Biochemist: The target is a bacterial DUF3143 domain-containing protein: MITQRSPHPLWYLEVLEQACTANWQLTTEEVEQLIGVKPHCHRDETVYQRGNWRFTKVGKLGGQTAWRVSKESES

The starting nanobody, numbered sequentially along its chain, is: QLQLVESGGGLVQAGGSMRLSCAASGSIAKYIVGWHRQAPGKQRELVAAILVRRTIYDDSVKGRFTISRDNTKNTVYLQMNSLKVEDTAVYYCARYWNNGDEPTDYWGQGTQVTVSS

Modelled complex:
């Protein structure tokens, strides 16, 4: 039973929760690892929202845009 | 289809150490990989995960467990030190994948870790 592979386990949400709680700055590549798409903003916007998560531009990290994670209710 | 095979489990006395390995049939280099565990009668819980440049640990294992990765061998490790009886569980390796539409995980079969007092 436990050896089955399926497209539904949600443990990546625990990673997002930790990033939010610990106030991590994530690179664009790291955000893509978590949500499957690169975050992007319209001109003059700093927030990318996907589902219940918000990713806010906060600077640069290793030559990539740095993002901070918050939940939709924390905007 | 990615396959993950855990090994290294067994019986160990409290205070001892053990190293688990998770061999992948494909690349893990740019993926999130994690170790989970499930004790009898409990829900499966995340123990540790490794991203590109970060590691995450459950509070109950911080300072005792270390996750690491060897991308040339497609293998992830969990070094477990100062083991406690409450660490007894089946330990599972998982690799997270998201194609932009639907997140999926790949799971191994698990390896039993038993810590005796």
């Amino acid at each position: 039973m436990i050896t089955q592979r399926s497209p539904h386990p949600l443990w990546y949400l625990e990673v997002l929760e930790q990033a939010c709680t610990a106030n991590w700055q994530l690179t664009t590549e790291e955000v893509e690892q978590l949500i499957g798409v690169k975050p992007h903003c319209h001109r003059d916007e700093t927030v990318y929202q996907r589902g219940n998560w918000r990713f806010t531009k906060v600077g640069k990290l290793g030559g990539q845009t740095a993002w901070r994670v918050s939940k939709e209710s924390e905007s | 289809q990615l396959q993950l095979v855990e090994s290294g489990g067994g019986l160990v006395q409290a205070g001892g150490s053990m190293r688990l390995s998770c061999a992948a049939s494909g690349s893990i280099a740019k993926y999130i990989v994690g170790w989970h565990r499930q004790a009898p009668g409990k829900q499966r819980e995340l123990v540790a995960a490794i991203l590109v440049r970060r590691t995450i640990y459950d509070d109950s294992v911080k300072g005792r467990f270390t996750i690491s990765r060897d991308n040339t061998k497609n293998t992830v490790y969990l070094q477990m030190n100062s083991l406690k009886v409450e660490d007894t569980a089946v330990y599972y390796c998982a690799r997270y994948w998201n194609n932009g539409d639907e997140p999926t995980d790949y799971w191994g079969q698990g390896t039993q870790v038993t810590v005796s007092s």

How does it sit?

Structural biologist: All structures and binding outcomes here are computed predictions, not laboratory measurements. The binder surrounds target Trp11 with Ile32 from CDR1, Ala94, Tyr96 and Asp105 from CDR3, and framework residues His36, Leu46 and Trp107. CDR2 reaches target Val15, Gln18 and Trp24.

Biochemist: What does R54N+N98R do?

Structural biologist: Binder Arg54 rests on target Trp24 and hydrogen-bonds to the Gln25 backbone, while binder Asn98 meets target Ile35 and Gly36. The mutant comes out ahead in the prediction and becomes the parent sequence. In a shifted pose, Asn54 keeps target Trp24, and Arg98 reaches target Tyr12, Ile35 and the Leu34 backbone. Arginine's length may help, though either mutation could be responsible.

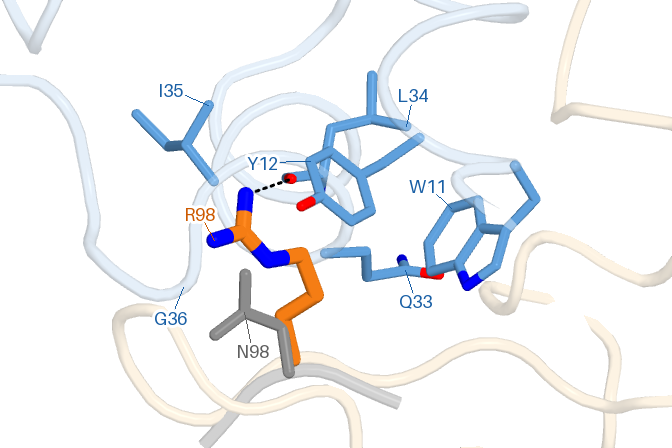
N98R, with the old side chain gray and the new one orange, beside target Tyr12, Leu34 and Ile35 in blue. Only one of the repeated predictions is pictured each time, with dashes for its possible hydrogen bonds; the text counts only contacts that most of the models share.

Biochemist: And R98L+P103L?

Structural biologist: Arg98 makes those contacts, while Pro103, also in CDR3, has no steady partner. Predicted binding is much weaker. No reliable pose emerges, so blaming arginine's lost hydrogen bond is only a guess.

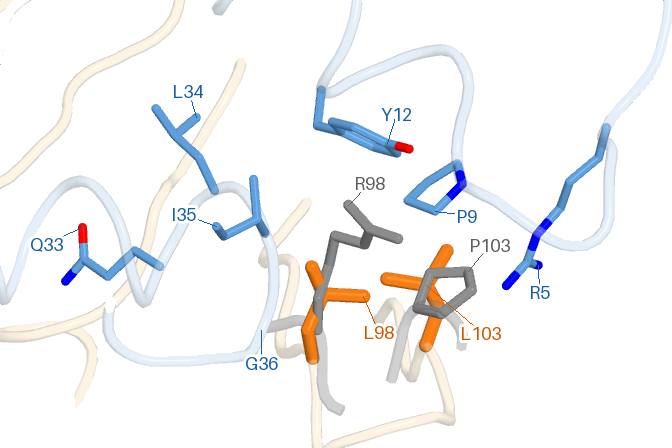
R98L+P103L near target Pro9, Tyr12 and Leu34.

Biochemist: What about L51V+Y96W?

Structural biologist: Leu51 in CDR2 lies against target Val15, Trp24 and Glu30, and binder Tyr96 against target Trp11. This pair comes out far behind in the prediction. The binder cannot be placed with confidence; valine may be too short, or tryptophan too bulky.

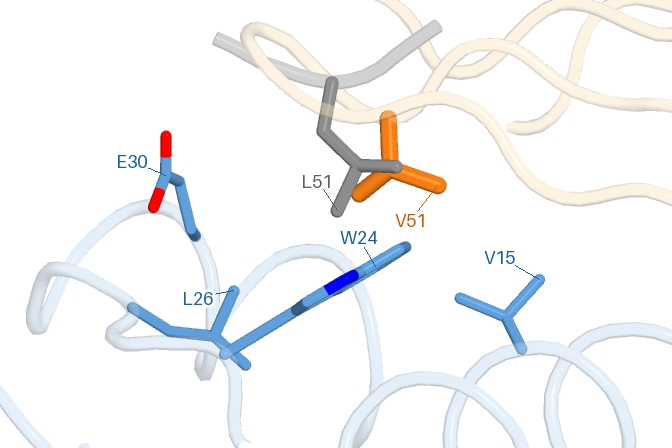
L51V beside target Val15, Trp24 and Glu30.

Biochemist: How does T104K fare?

Structural biologist: Thr104 in CDR3 has no lasting contact with the target. Predicted binding is essentially unchanged, and the parent sequence stays. Lysine finds no partner either, which probably explains it.

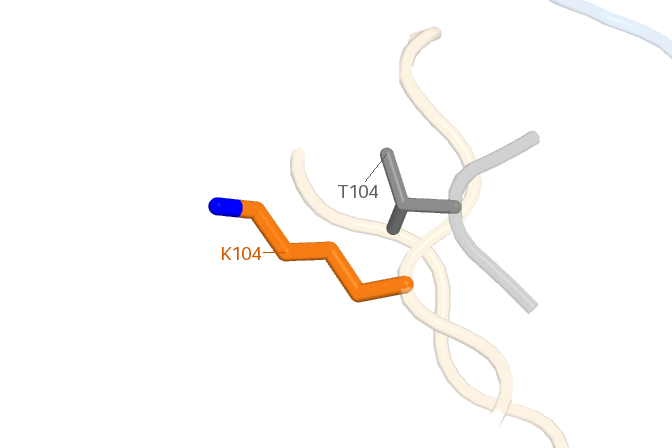
T104K, with no target residue close enough to draw.

Biochemist: And I56Y?

Structural biologist: Ile56 in CDR2 touches target Gln18. The mutation is predicted to boost binding and joins the parent sequence. The pose adjusts, with tyrosine covering target Glu14, Val15 and Gln18 and hydrogen-bonding to Glu14. A ring with a polar tip seems to suit this partly polar helix face.

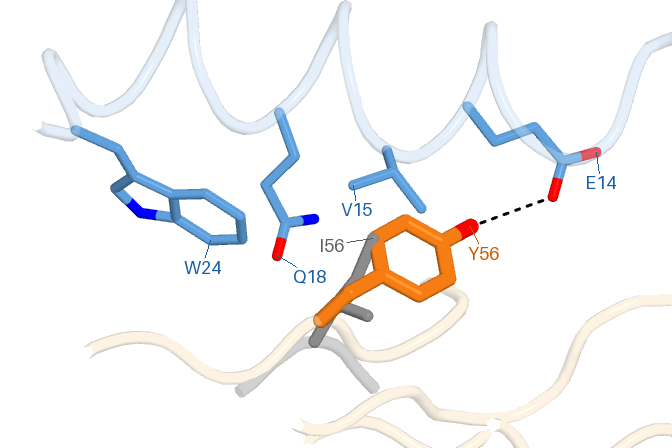
I56Y beside target Glu14, Val15 and Gln18.

Biochemist: What about Y56Q?

Structural biologist: That replaces the tyrosine lying along the helix, and it is predicted to diminish binding sharply. There is no dependable pose to inspect, but polarity without the ring appears insufficient.

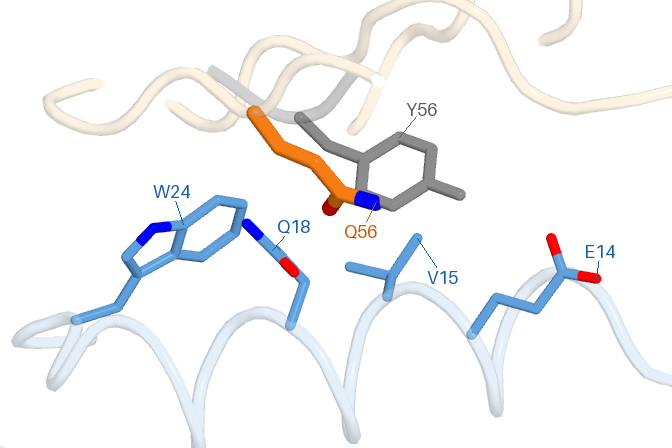
Y56Q beside target Glu14, Val15 and Gln18.

Biochemist: What happens with V52H+R98Q?

Structural biologist: Val52 in CDR2 holds target Glu30, and binder Arg98 contacts target Tyr12, Leu34 and Gly36. The mutant falls far behind in the prediction. His52 still touches target Glu30 but loses its backbone hydrogen bond, and Gln98 meets only target Ile35 and Gly36. The shifted binder also loses CDR1's backbone bonds to target Gln33. Any of these losses could matter.

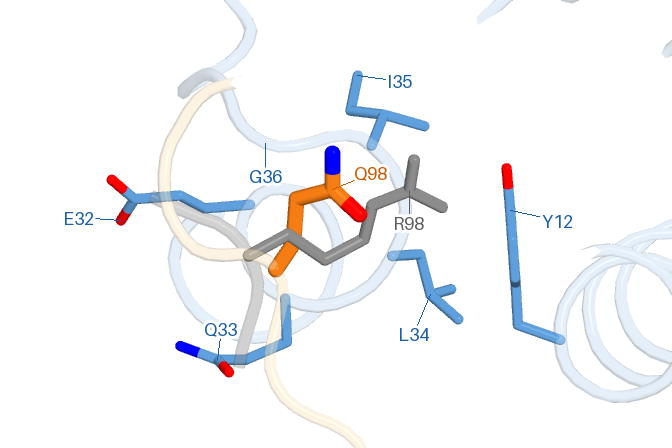
R98Q near target Tyr12, Ile35 and Gly36.

Biochemist: And N99Q+D105S, in CDR3?

Structural biologist: Asn99 only grazes target Gly36, and Asp105 target Trp11. The prediction is about level, so neither is kept. Gln99 has no stable partner, and Ser105 brushes the target's N-terminal loop and Trp11. A shift lets binder Arg98 form a salt bridge with target Glu32, without evident gain.

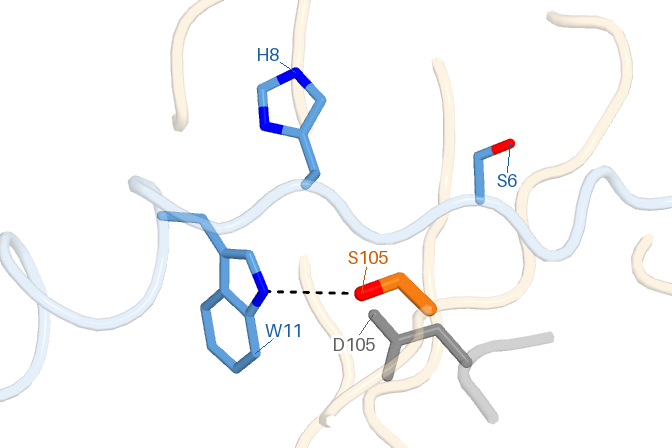
D105S near target Ser6, His8 and Trp11.

Biochemist: How about K30N+P103D?

Structural biologist: Lys30 in CDR1 bonds through its backbone to target Gln33, while binder Pro103 skims target Arg5. Predicted binding hardly moves, and the parent sequence stands. Asn30 keeps the backbone bond and Asp103 merely brushes target Gln4, so little seems gained or lost.

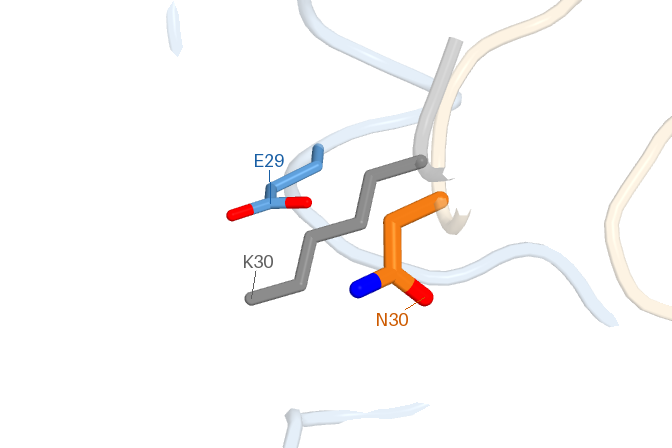
K30N near target Glu29.

Biochemist: What does Y96L+T104K do?

Structural biologist: Binder Tyr96 leans on target Trp11, and Thr104 still lacks a partner. Predicted binding is much stronger, making this the parent sequence. Leu96 nestles among target Trp11, Tyr12, Gln33 and Leu34. As the pose shifts, binder Lys30 pairs with target Glu29, and binder Arg98 and Pro103 reach target Pro9. Lys104 makes no steady contact and was neutral alone, so leucine probably drives the gain, fitting this hydrophobic patch better than a ring.

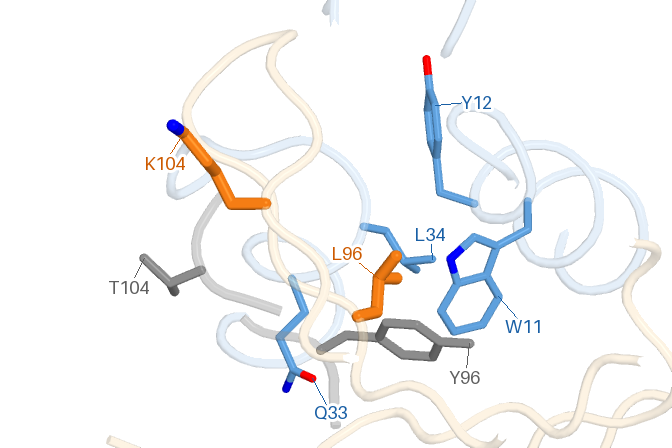
Y96L+T104K with target Trp11, Tyr12, Gln33 and Leu34.

Biochemist: And R95Y+E102T?

Structural biologist: In CDR3, Arg95 scarcely reaches target Trp11, and Glu102 has no regular partner. The mutant comes out behind in the prediction. Both new residues make only glancing contact, which explains little. The pose moves, however, and lost framework packing on target Pro7 and His8 may contribute.

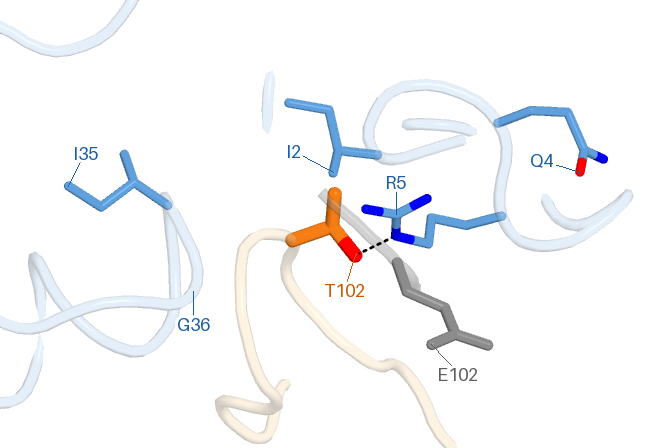
E102T near target Gln4 and Arg5.

Biochemist: What about I32L+V52I?

Structural biologist: Binder Ile32 sits among target Trp11, Glu30, Gln33 and Leu34, with binder Val52 on Glu30. The pair is predicted to diminish binding greatly. Leu32 contacts target Trp11, Tyr12 and Val15 instead and loses the backbone bond to Gln33, while Ile52 keeps target Glu30 and adds Glu29. The rearrangement at position 32 looks the likelier cause, though it isn't isolated.

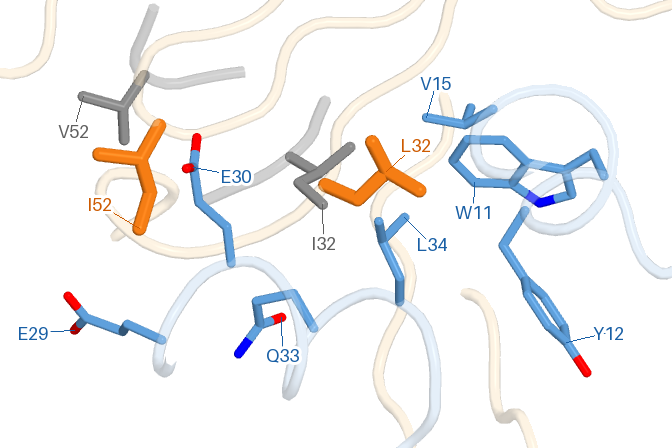
I32L+V52I with target Trp11, Glu30 and Gln33.

Biochemist: How does T55P+R98N fare?

Structural biologist: Thr55 in CDR2 grazes target Trp24, while binder Arg98 bonds to the target's Pro9 backbone and rests on Tyr12. Predicted binding is weaker. Pro55 stays peripheral, and Asn98 keeps target Tyr12 but trades Pro9 for Gln33, Leu34 and Ile35. Shorter reach or proline's rigidity could be the cost.

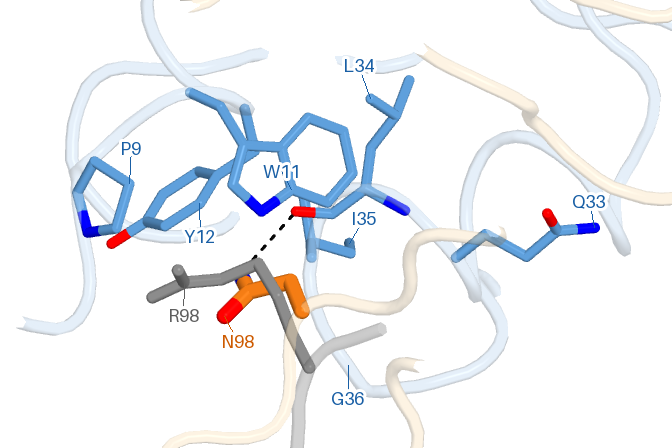
R98N near target Pro9, Tyr12 and Leu34.

Biochemist: And Y56F+R98N?

Structural biologist: Binder Tyr56 bonds to target Glu14 and touches Gln18, with Arg98 placed as before. This mutant also comes out behind in the prediction. Phe56 keeps target Gln18 but lacks the hydroxyl for Glu14, and Asn98 again misses target Pro9. Either missing bond may matter, as may the lost salt bridge between binder Asp101 and target Arg50.

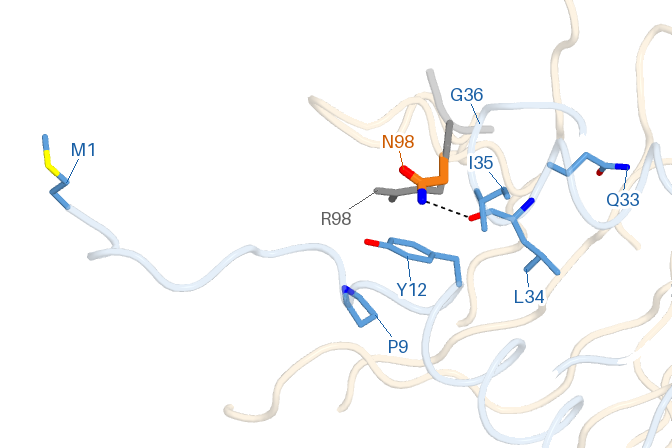
R98N with target Pro9, Gln33 and Gly36.

Biochemist: What happens with T55V+L96F?

Structural biologist: Binder Thr55 lightly touches target Trp24, and Leu96 fills the patch beside target Trp11. Predicted binding is far weaker. Val55 remains marginal, while Phe96 keeps target Trp11, Tyr12 and Leu34 but loses Gln33. An oversized ring would fit the tyrosine and tryptophan results, although Val55 may contribute.

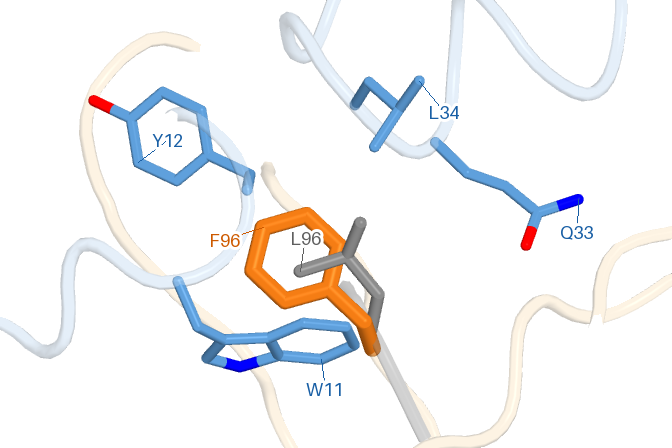
L96F among target Trp11, Tyr12, Gln33 and Leu34.

Biochemist: And I32V?

Structural biologist: Binder Ile32 spans target Trp11, Glu30, Gln33 and Leu34. The mutation is predicted to diminish binding. Valine retains Trp11 and Gln33 but loses Glu30 and Leu34, suggesting that isoleucine's extra carbon fills useful space.

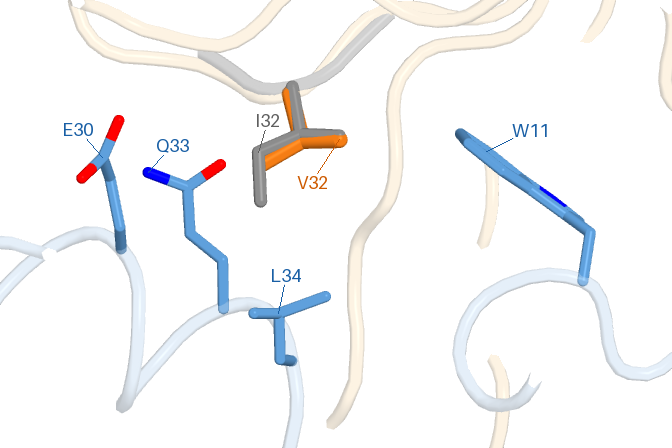
I32V among target Trp11, Glu30, Gln33 and Leu34.

Biochemist: Which design leads overall?

Structural biologist: R54N+I56Y+Y96L+N98R+T104K, which comes out far ahead of the start in the prediction: QLQLVESGGGLVQAGGSMRLSCAASGSIAKYIVGWHRQAPGKQRELVAAILVRNTYYDDSVKGRFTISRDNTKNTVYLQMNSLKVEDTAVYYCARLWRNGDEPKDYWGQGTQVTVSS

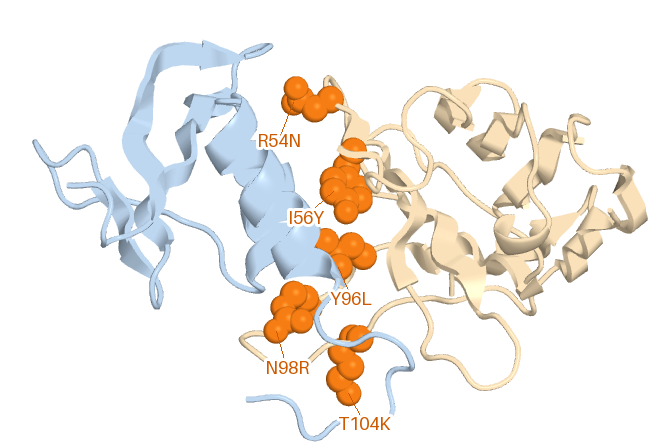
The final complex, with the target pale blue, the binder pale orange and side chains that differ from the start as orange spheres.

Biochemist: So what does this target want from a binder?

Structural biologist: The predictions favor closely fitted aliphatic side chains against target Trp11 and Leu34: isoleucine at binder position 32 and leucine at 96, with framework His36 and Leu46 also flanking that tryptophan. They favor tyrosine at 56, bonding to target Glu14, and probably arginine at 98 and leucine at 51, though neither was changed alone. Backbone bonds to target Glu30 and Gln33 complete the modelled interface.

Binder positions 30, 99 and 103 to 105 appear more tolerant. The predictions argue against aromatic rings at 96, a shorter or differently branched side chain at 32, glutamine at 56 and, less certainly, shorter residues at 98.